User: The target is a transposase IS111A/IS1328/IS1533 N-terminal domain-containing protein from a termite gut metagenome, possibly just one domain of it: MKKIIMGMDVSKQSVDVCVIFGDDILLEKQISNTISCIESFLQSFLKKHSFSVSDVLVCAEYTGKYTYPLCPSCRKVGVDLWLEPLRY

The starting binder is an antibody Fv: VH: EVQLQQSGAELVRPGALVKLSCKASGFSITGSLIHWVKQRPEQGLELIGWINILRDKPIYDPKFQDKASITADTSSNTAYLQLSSLTSEDTAVYYCARELRESLDYWGQGTTLTVSS VL: DIKMTQSPSSMSASLGESVTITCKASRDLDWYLSWYQQKPWKSPKTLIYYADKLEDGVPSRFSGSGSGQDYSLTISSLESDDTATYYCLQNEDSPYTFGSGTKLELK

The two are predicted to dock like this:
């Protein structure tokens, strides 16, 4: 169903993105941890590769306030987001 | 093992139409981004276009928009480049290539097309 | 579309020397640039992707650098096998565009 999996490793100021297409890494990139930069990355990726929002699942660990820009960015673009709870 | 096997050399007349093939083995083209690249004799590389096979959506460089048609057949794991209204400017080697890891990471061996009057 | 200016168009160098080939883009590529080696009658081969990442099996004497609009490929300790034409490719935006190529010849 989801053919594009975007793993996002969120830090205070940056996000490390790894994009999986099928069984292979399509790209890896570091972006700023801001709503505008995450939204820009997602929109540019979809346009550049001609994918639809329904092809994409974004995955990240929930890290509290550092994950704050991710949810509104994904919601605005229309991609699904999975936040994995931190393990204690 | 990953391979892209392209069809054999073609000698055609001006105004004709030709369809070149690129058969993948060792991976599925359905989960791939396949590009076509032109190289005229002793010239550089030019990207013609590519196809997102998942979406069945070809994208072309504007200068090839009216020249090229890119398709794929998932049942035979093969991508195709069709060139129409051939002229001497179309004489070139044509490569197919796969996009992964932010590059064209695997290339076919190339197909030589000669358009001769 | 993004214009790529590659220089020099050709060069000669001696075994063991280092050479640098440059590509300048008409706008910021955000590291979306790769380098290819093509020997006569052969398909291109990937050397560097994402500006500075070395493809598996490529000798470490090849290195990429740069950011923004300006990128370079450096080949250190040149060997005779390095005689080839080198191309950059921007993959920041479709249509992807190649540089014009640099022919490297060892003297």
């Amino acid at each position: 169903m989801k053919k594009i999996i975007m793993g996002m490793d969120v830090s205070k100021q940056s996000v490390d993105v790894c994009v999986i297409f099928g069984d292979d890494i399509l790209l890896e990139k570091q972006i700023s941890n801001t709503i505008s930069c995450i939204e820009s990355f997602l929109q540019s990726f979809l346009k550049k590769h001609s994918f639809s929002v329904s092809d994409v699942l974004v995955c990240a660990e929930y890290t509290g306030k550092y994950t704050y820009p991710l949810c509104p960015s994904c919601r605005k673009v229309g991609v699904d987001l999975w936040l994995e709870p931190l393990r204690y | 093992e990953v391979q892209l096997q392209q069809s054999g050399a073609e000698l055609v007349r001006p105004g004709a139409l030709v369809k070149l093939s690129c058969k993948a083995s060792g991976f599925s083209i359905t989960g791939s981004l396949i590009h076509w690249v032109k190289q005229r004799p002793e010239q550089g590389l030019e990207l013609i276009g590519w196809i997102n096979i998942l979406r069945d959506k070809p994208i072309y460089d504007p200068k090839f928009q009216d020249k090229a048609s890119i398709t794929a057949d998932t049942s035979s794991n093969t991508a195709y480049l069709q060139l129409s209204s051939l002229t001497s400017e179309d004489t070139a080697v044509y490569y197919c290539a796969r996009e992964l890891r932010e590059s064209l990471d695997y290339w076919g061996q190339g197909t030589t097309l000669t358009v001769s009057s | 579309d993004i214009k790529m200016t590659q220089s020099p168009s050709s060069m000669s160098a001696s075994l063991g020397e280092s050479v640098t080939i440059t590509c300048k883009a008409s706008r910021d590529l955000d590291w979306y640039l790769s380098w290819y080696q093509q020997k006569p009658w052969k398909s291109p081969k990937t050397l560097i992707y994402y500006a500075d990442k070395l493809e598996d099996g490529v000798p470490s004497r090849f290195s990429g650098s740069g950011s923004g609009q300006d990128y370079s490929l450096t080949i250190s300790s040149l060997e005779s096998d390095d005689t080839a034409t080198y191309y950059c490719l921007q993959n920041e935006d479709s249509p992807y565009t190649f540089g014009s190529g640099t022919k490297l010849e060892l003297k």

How does it sit?

Model: All structures and outcomes here are computed, not measured. Numbering is sequential along each chain, with HC and LC marking the binder's heavy and light chains.

HC Arg101 and Glu102 form backbone hydrogen bonds with the target strand at Ile25 and Leu26. HC Leu33 and Leu54 meet a hydrophobic patch around target Phe21, while CDR-H2 reaches the helix end and loop from Lys48 to Phe51. The light chain contacts target Lys29 and Lys48.

User: The first round is LC Y32S + LC D93Y. LC Tyr32 rests against target Lys29, and LC Asp93 grazes Lys47 and Lys48. Is this favourable or unfavourable for binding?

Model: Neither; it looks neutral in the prediction. The serine only brushes target Lys29 and Lys48, and the new tyrosine finds no lasting partner. LC Glu92 gains a salt bridge to Lys29, which may offset the lost packing. The starting design remains the parent sequence.

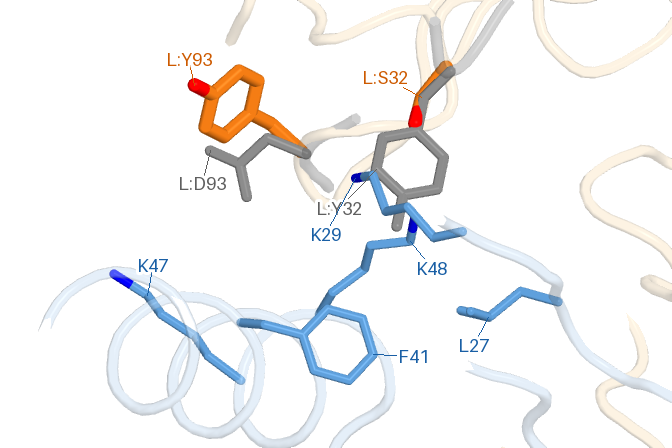
LC Y32S + LC D93Y near target Lys29, Lys47 and Lys48, with old side chains gray, new ones orange and target residues blue. The close-ups each come from a single predicted structure, whose polar contacts are dashed; the discussion ignores those that don't recur across predictions.

User: HC Trp50 lies against target Lys48 and His49. HC Asn52 hydrogen-bonds to the backbone of His49 and Ser50 and touches Phe51. Is HC W50Y + HC N52S expected to increase affinity?

Model: No; a large decrease is expected, and the complex cannot be modelled reliably. Serine may be too short for those hydrogen bonds, and tyrosine offers less surface, but either substitution could be responsible.

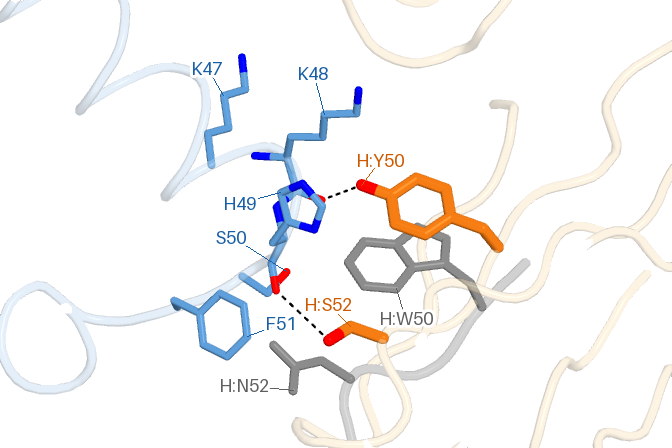
HC W50Y + HC N52S beside target Lys48, His49, Ser50 and Phe51.

User: Would HC N52Q + HC R101Q be affinity-maturing? HC Asn52 holds that same target loop, and HC Arg101 pairs its backbone with target Ile25 and Leu26.

Model: No, predicted affinity erodes sharply, with no trustworthy binding arrangement. Glutamine keeps asparagine's amide but adds a carbon, perhaps overshooting the target backbone. The loss of arginine could also matter.

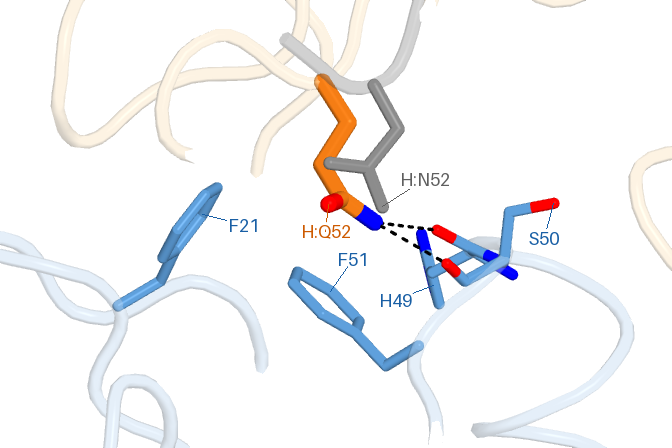
HC N52Q near target His49, Ser50 and Phe51.

User: HC Leu33 nestles among target Phe21, Leu26 and His49, and HC Lys57 touches Ser50. Is binding gained or reduced with HC L33K + HC K57R?

Model: Greatly reduced, by prediction, and the binder's placement becomes uncertain. Burying a lysine charge in a hydrophobic patch seems a likelier cause than the conservative arginine swap, though they are not separated.

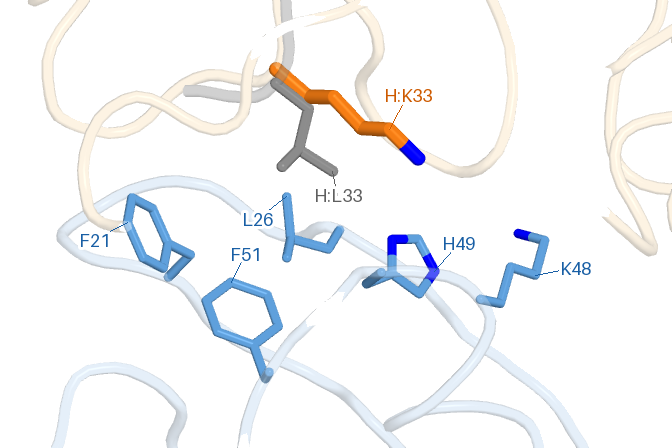
HC L33K among target Phe21, Leu26 and His49.

User: HC Arg55 forms a salt bridge with target Asp55, and LC Tyr50 skims Glu28 and Lys29. How does HC R55P + LC Y50E affect binding?

Model: It is predicted to be strongly unfavourable, with no dependable model of the complex. Proline cannot make the salt bridge and may distort CDR-H2, while glutamate could repel target Glu28. The parent sequence is still the starting design.

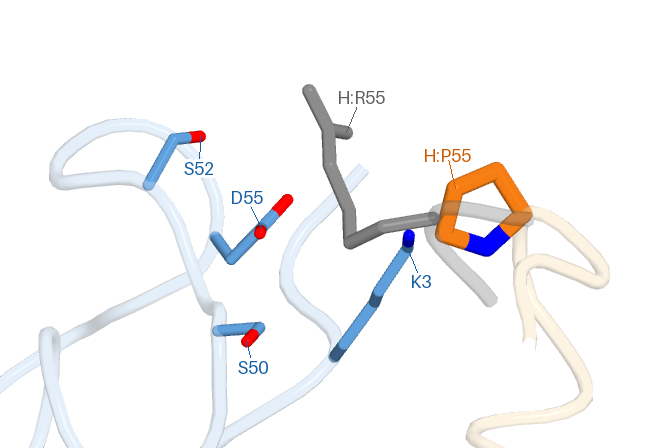
HC R55P near target Ser52 and Asp55.

User: Should LC Y32P raise affinity? It replaces the tyrosine resting against target Lys29.

Model: Yes, an increase is expected, and this becomes the parent sequence. Proline makes no stable contact itself, but neighbouring LC Trp31 now reaches target Leu27. HC Glu102 gains a salt bridge to Lys48 and HC Trp50 touches Ser50, while the HC Arg101 bond to Ile25 and the LC Tyr96 packing against Lys48 disappear. Proline probably shapes CDR-L1 in a way the earlier serine does not.

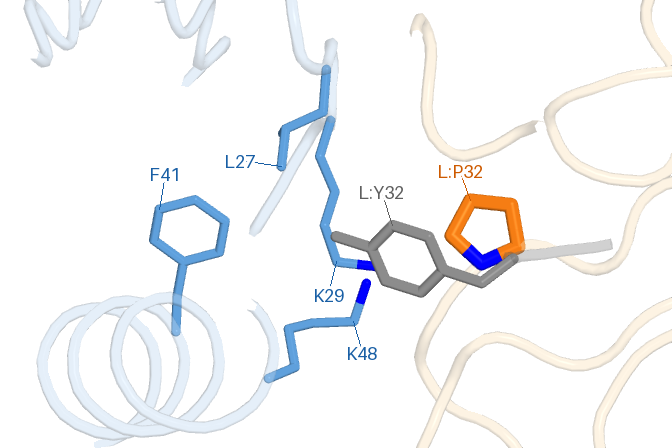
LC Y32P near target Leu27, Lys29 and Lys48.

User: HC Leu54 touches target Lys3, Phe21, Phe51 and Asp55. LC Trp31 contacts Leu27, Lys29, Phe41 and Lys48 and hydrogen-bonds to Ser44. Does HC L54Y + LC W31E mature affinity?

Model: No, it erodes predicted affinity. Tyrosine keeps most of leucine's contacts, but glutamate holds none of tryptophan's. The LC Asp30 hydrogen bond to target Lys29 and the HC Arg98 salt bridge to Asp24 also go. Losing the ring from a partly hydrophobic surface is the likelier cost.

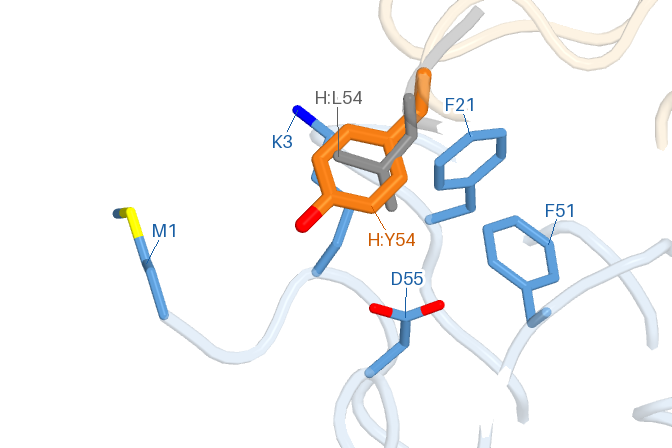
HC L54Y near target Lys3, Phe21 and Phe51.

User: HC Arg98 has that salt bridge to target Asp24, and HC Glu99 lightly touches Leu26, Lys48 and His49. Does binding rise or fall with HC R98T + HC E99N?

Model: It falls steeply in the prediction. Threonine loses the target, asparagine only grazes Leu26, and LC Tyr96 loses a hydrogen bond to Lys48. These charges probably complement the target and may support the shape of CDR-H3.

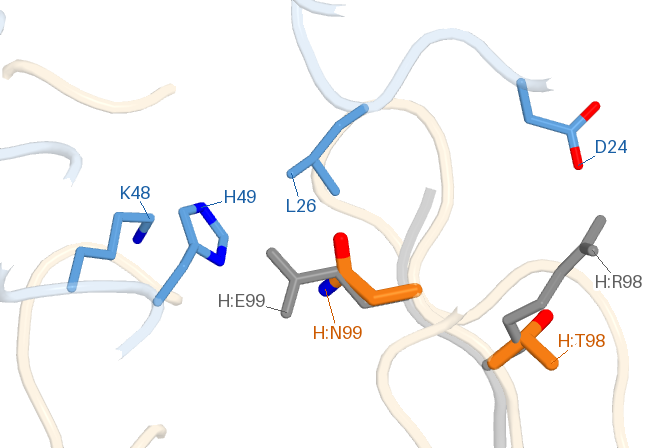
HC R98T + HC E99N near target Asp24, Leu26, Lys48 and His49.

User: HC Leu33 now contacts target Phe21, Leu26, His49 and Phe51, while HC Ile59 brushes Ser50. Is HC L33M + HC I59D favourable?

Model: Unfavourable, according to the model. Methionine keeps only target His49, and aspartate has no steady partner. As with lysine, an unbranched chain may fill this patch less well than leucine, although the aspartate could contribute.

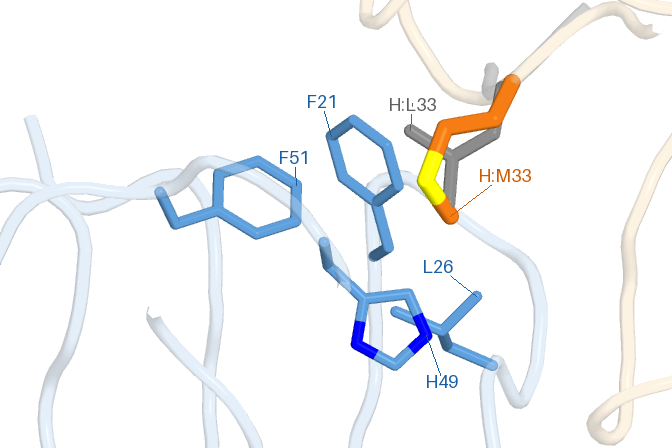
HC L33M among target Phe21, Leu26, His49 and Phe51.

User: HC Leu100 sits against target Asp24, and the backbone of LC Asn91 hydrogen-bonds to Lys48. Is higher affinity expected from HC L100I + LC N91R?

Model: Yes, a gain is expected, and both substitutions enter the parent sequence. Each new residue keeps its predecessor's contact. HC Glu99 now touches target Leu26 and hydrogen-bonds to His49, and HC Arg101 regains its bond to Ile25, though the HC Glu102 salt bridge to Lys48 is among the losses. CDR-H3 may seat better along the strand, but neither substitution can be credited alone.

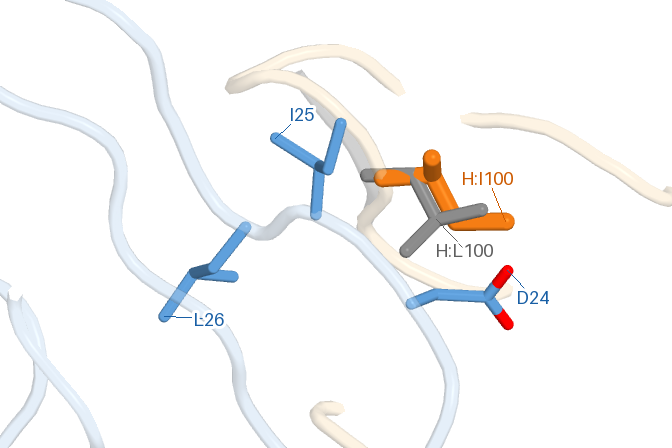
HC L100I beside target Asp24, Ile25 and Leu26.

User: HC Leu54 contacts target Lys3, Phe21 and Phe51, and LC Trp31 spans Leu27, Phe41, Ser44, Phe45 and Lys48. Would HC L54N + LC W31L count as affinity maturation?

Model: No, predicted affinity drops heavily. Asparagine keeps only target Lys3, and the new leucine touches only Lys29. Both withdraw from the target's phenylalanines, so lost hydrophobic burial is the likely reason.

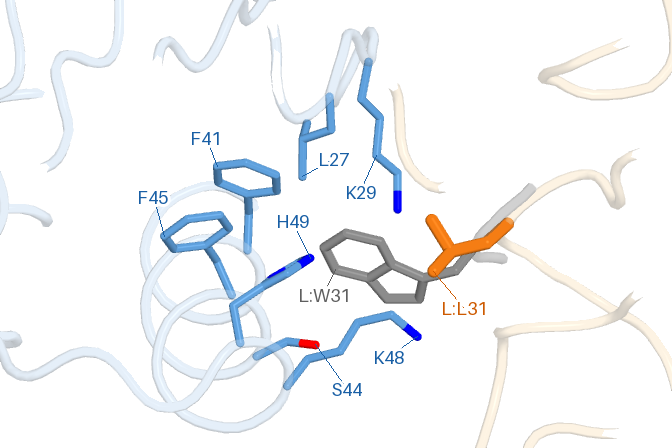
LC W31L near target Leu27, Lys29, Phe41 and Phe45.

User: LC Asp93 just grazes target Lys48. Is binding gained or reduced with LC D93E?

Model: Neither; it is essentially unchanged in the prediction, so the parent sequence keeps aspartate. Glutamate finds no lasting contact, like the earlier tyrosine, suggesting that this position is peripheral.

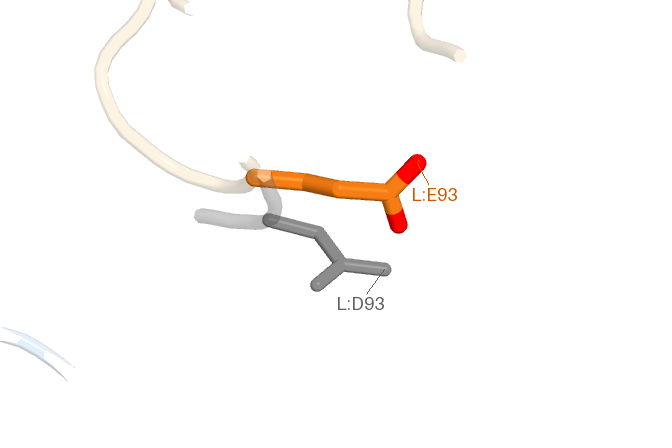
LC D93E, with no target residue close enough to be drawn.

User: HC Asn52 still bonds to the backbone of target His49 and Ser50 and touches Phe51. Is HC N52W favourable or unfavourable?

Model: Strongly unfavourable, as modelled. Tryptophan reaches target Phe21, Phe51 and Asp55 but gives up the hydrogen bonds. HC Leu33 also loses His49, and HC Leu54 loses Phe51. Together with the serine and glutamine rounds, this suggests that the site needs asparagine's particular length and polarity.

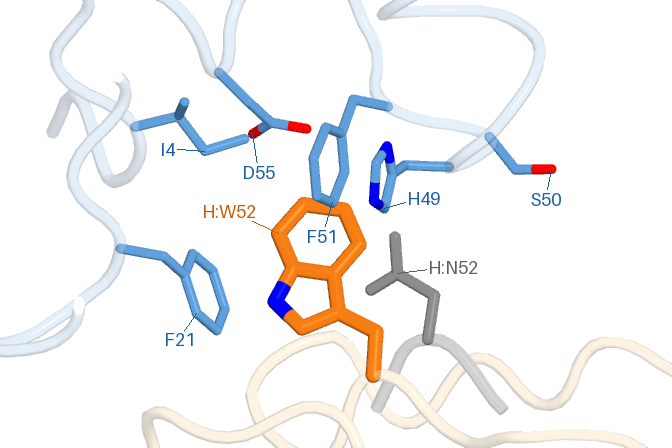
HC N52W near target Phe21, His49, Ser50 and Phe51.

User: HC Gly31 makes only slight contact with target Phe21 and Gly22. Is HC G31L expected to increase affinity?

Model: Yes, an increase is expected, and it joins the parent sequence. Leucine settles against target Lys3, Phe21 and Gly22 with no other contacts lost. It probably fills empty space at the edge of the hydrophobic patch.

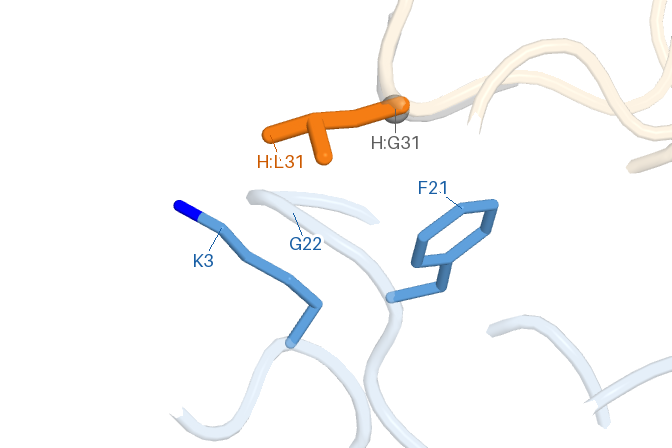
HC G31L beside target Lys3, Phe21 and Gly22.

User: LC Trp31 now leans on target Leu27 and Lys48, and LC Tyr96 hydrogen-bonds to the Lys48 backbone. Is LC W31Y + LC Y96V affinity-maturing?

Model: Yes, it matures predicted affinity, and both are carried forward. The new tyrosine keeps target Leu27 and Lys48, adds Lys29 and hydrogen-bonds to Ser44. Valine has no stable contact, but LC Arg91 now bonds to the Lys48 backbone, despite their like charges. HC Glu102 regains its Lys48 salt bridge, while LC Glu92 loses a bond there. Unlike glutamate or leucine, tyrosine preserves an aromatic ring, which may explain the fit, though valine could share the credit.

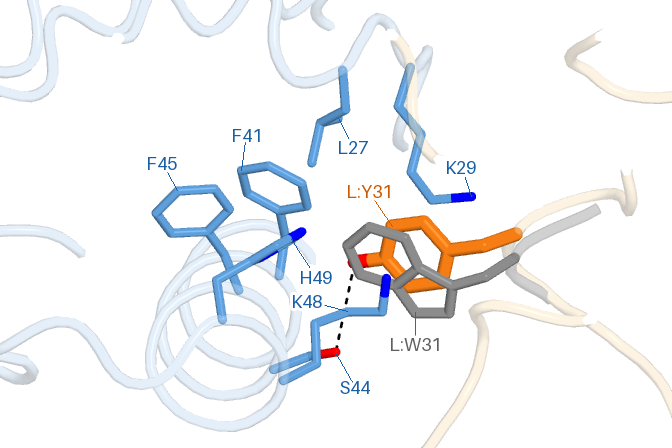
LC W31Y near target Leu27, Lys29, Ser44 and Lys48.

User: HC Trp50 rests against target His49, and HC Arg55 forms its salt bridge with Asp55. Does HC W50D + HC R55H gain or reduce binding?

Model: It reduces predicted binding greatly. Histidine touches target Phe51 and hydrogen-bonds to Asp55, but the salt bridge is gone, and the new aspartate holds no contact. HC Glu99 and Glu102 both lose hydrogen bonds to His49. Removing the large ring may loosen that region, and the weaker charge pairing may add to the cost.

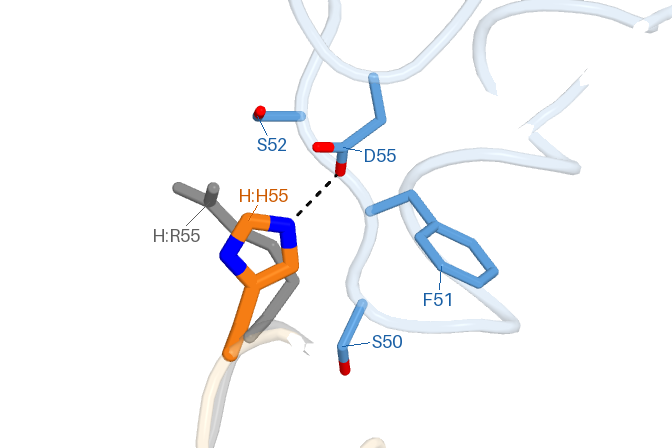
HC R55H near target Phe51 and Asp55.

User: Which design is best overall, and what does this target want?

Model: The best carries HC G31L + HC L100I + LC W31Y + LC Y32P + LC N91R + LC Y96V. It is predicted to bind far better than the start, with a confidently modelled interface.

Its sequence is: VH: EVQLQQSGAELVRPGALVKLSCKASGFSITLSLIHWVKQRPEQGLELIGWINILRDKPIYDPKFQDKASITADTSSNTAYLQLSSLTSEDTAVYYCAREIRESLDYWGQGTTLTVSS VL: DIKMTQSPSSMSASLGESVTITCKASRDLDYPLSWYQQKPWKSPKTLIYYADKLEDGVPSRFSGSGSGQDYSLTISSLESDDTATYYCLQREDSPVTFGSGTKLELK

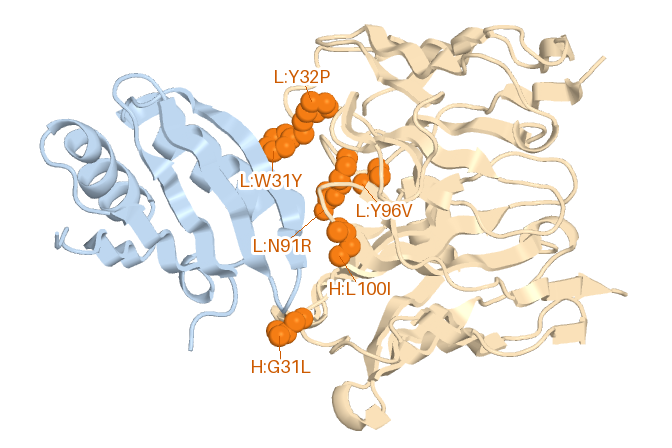
The whole final complex, with the target pale blue, the binder pale orange and side chains that differ from the start as orange spheres.

The predictions favour leucines at HC 31, 33 and 54 over the hydrophobic patch around target Phe21, with HC Asn52 bonding to the backbone of His49 and Ser50. They favour CDR-H3 backbone pairing with target Ile25 and Leu26, and an aromatic ring at LC 31, followed by proline, facing Leu27 and Ser44.

Less certainly, since these positions change only in pairs, they favour keeping HC Trp50 against target His49, HC Arg55 opposite Asp55, HC Arg98 opposite Asp24 and HC Glu99 near His49. LC 93 appears tolerant. The predictions disfavour resizing HC Asn52, putting charged or small polar side chains on the hydrophobic patch, removing the ring at LC 31, and giving up the salt bridges to the target's aspartates.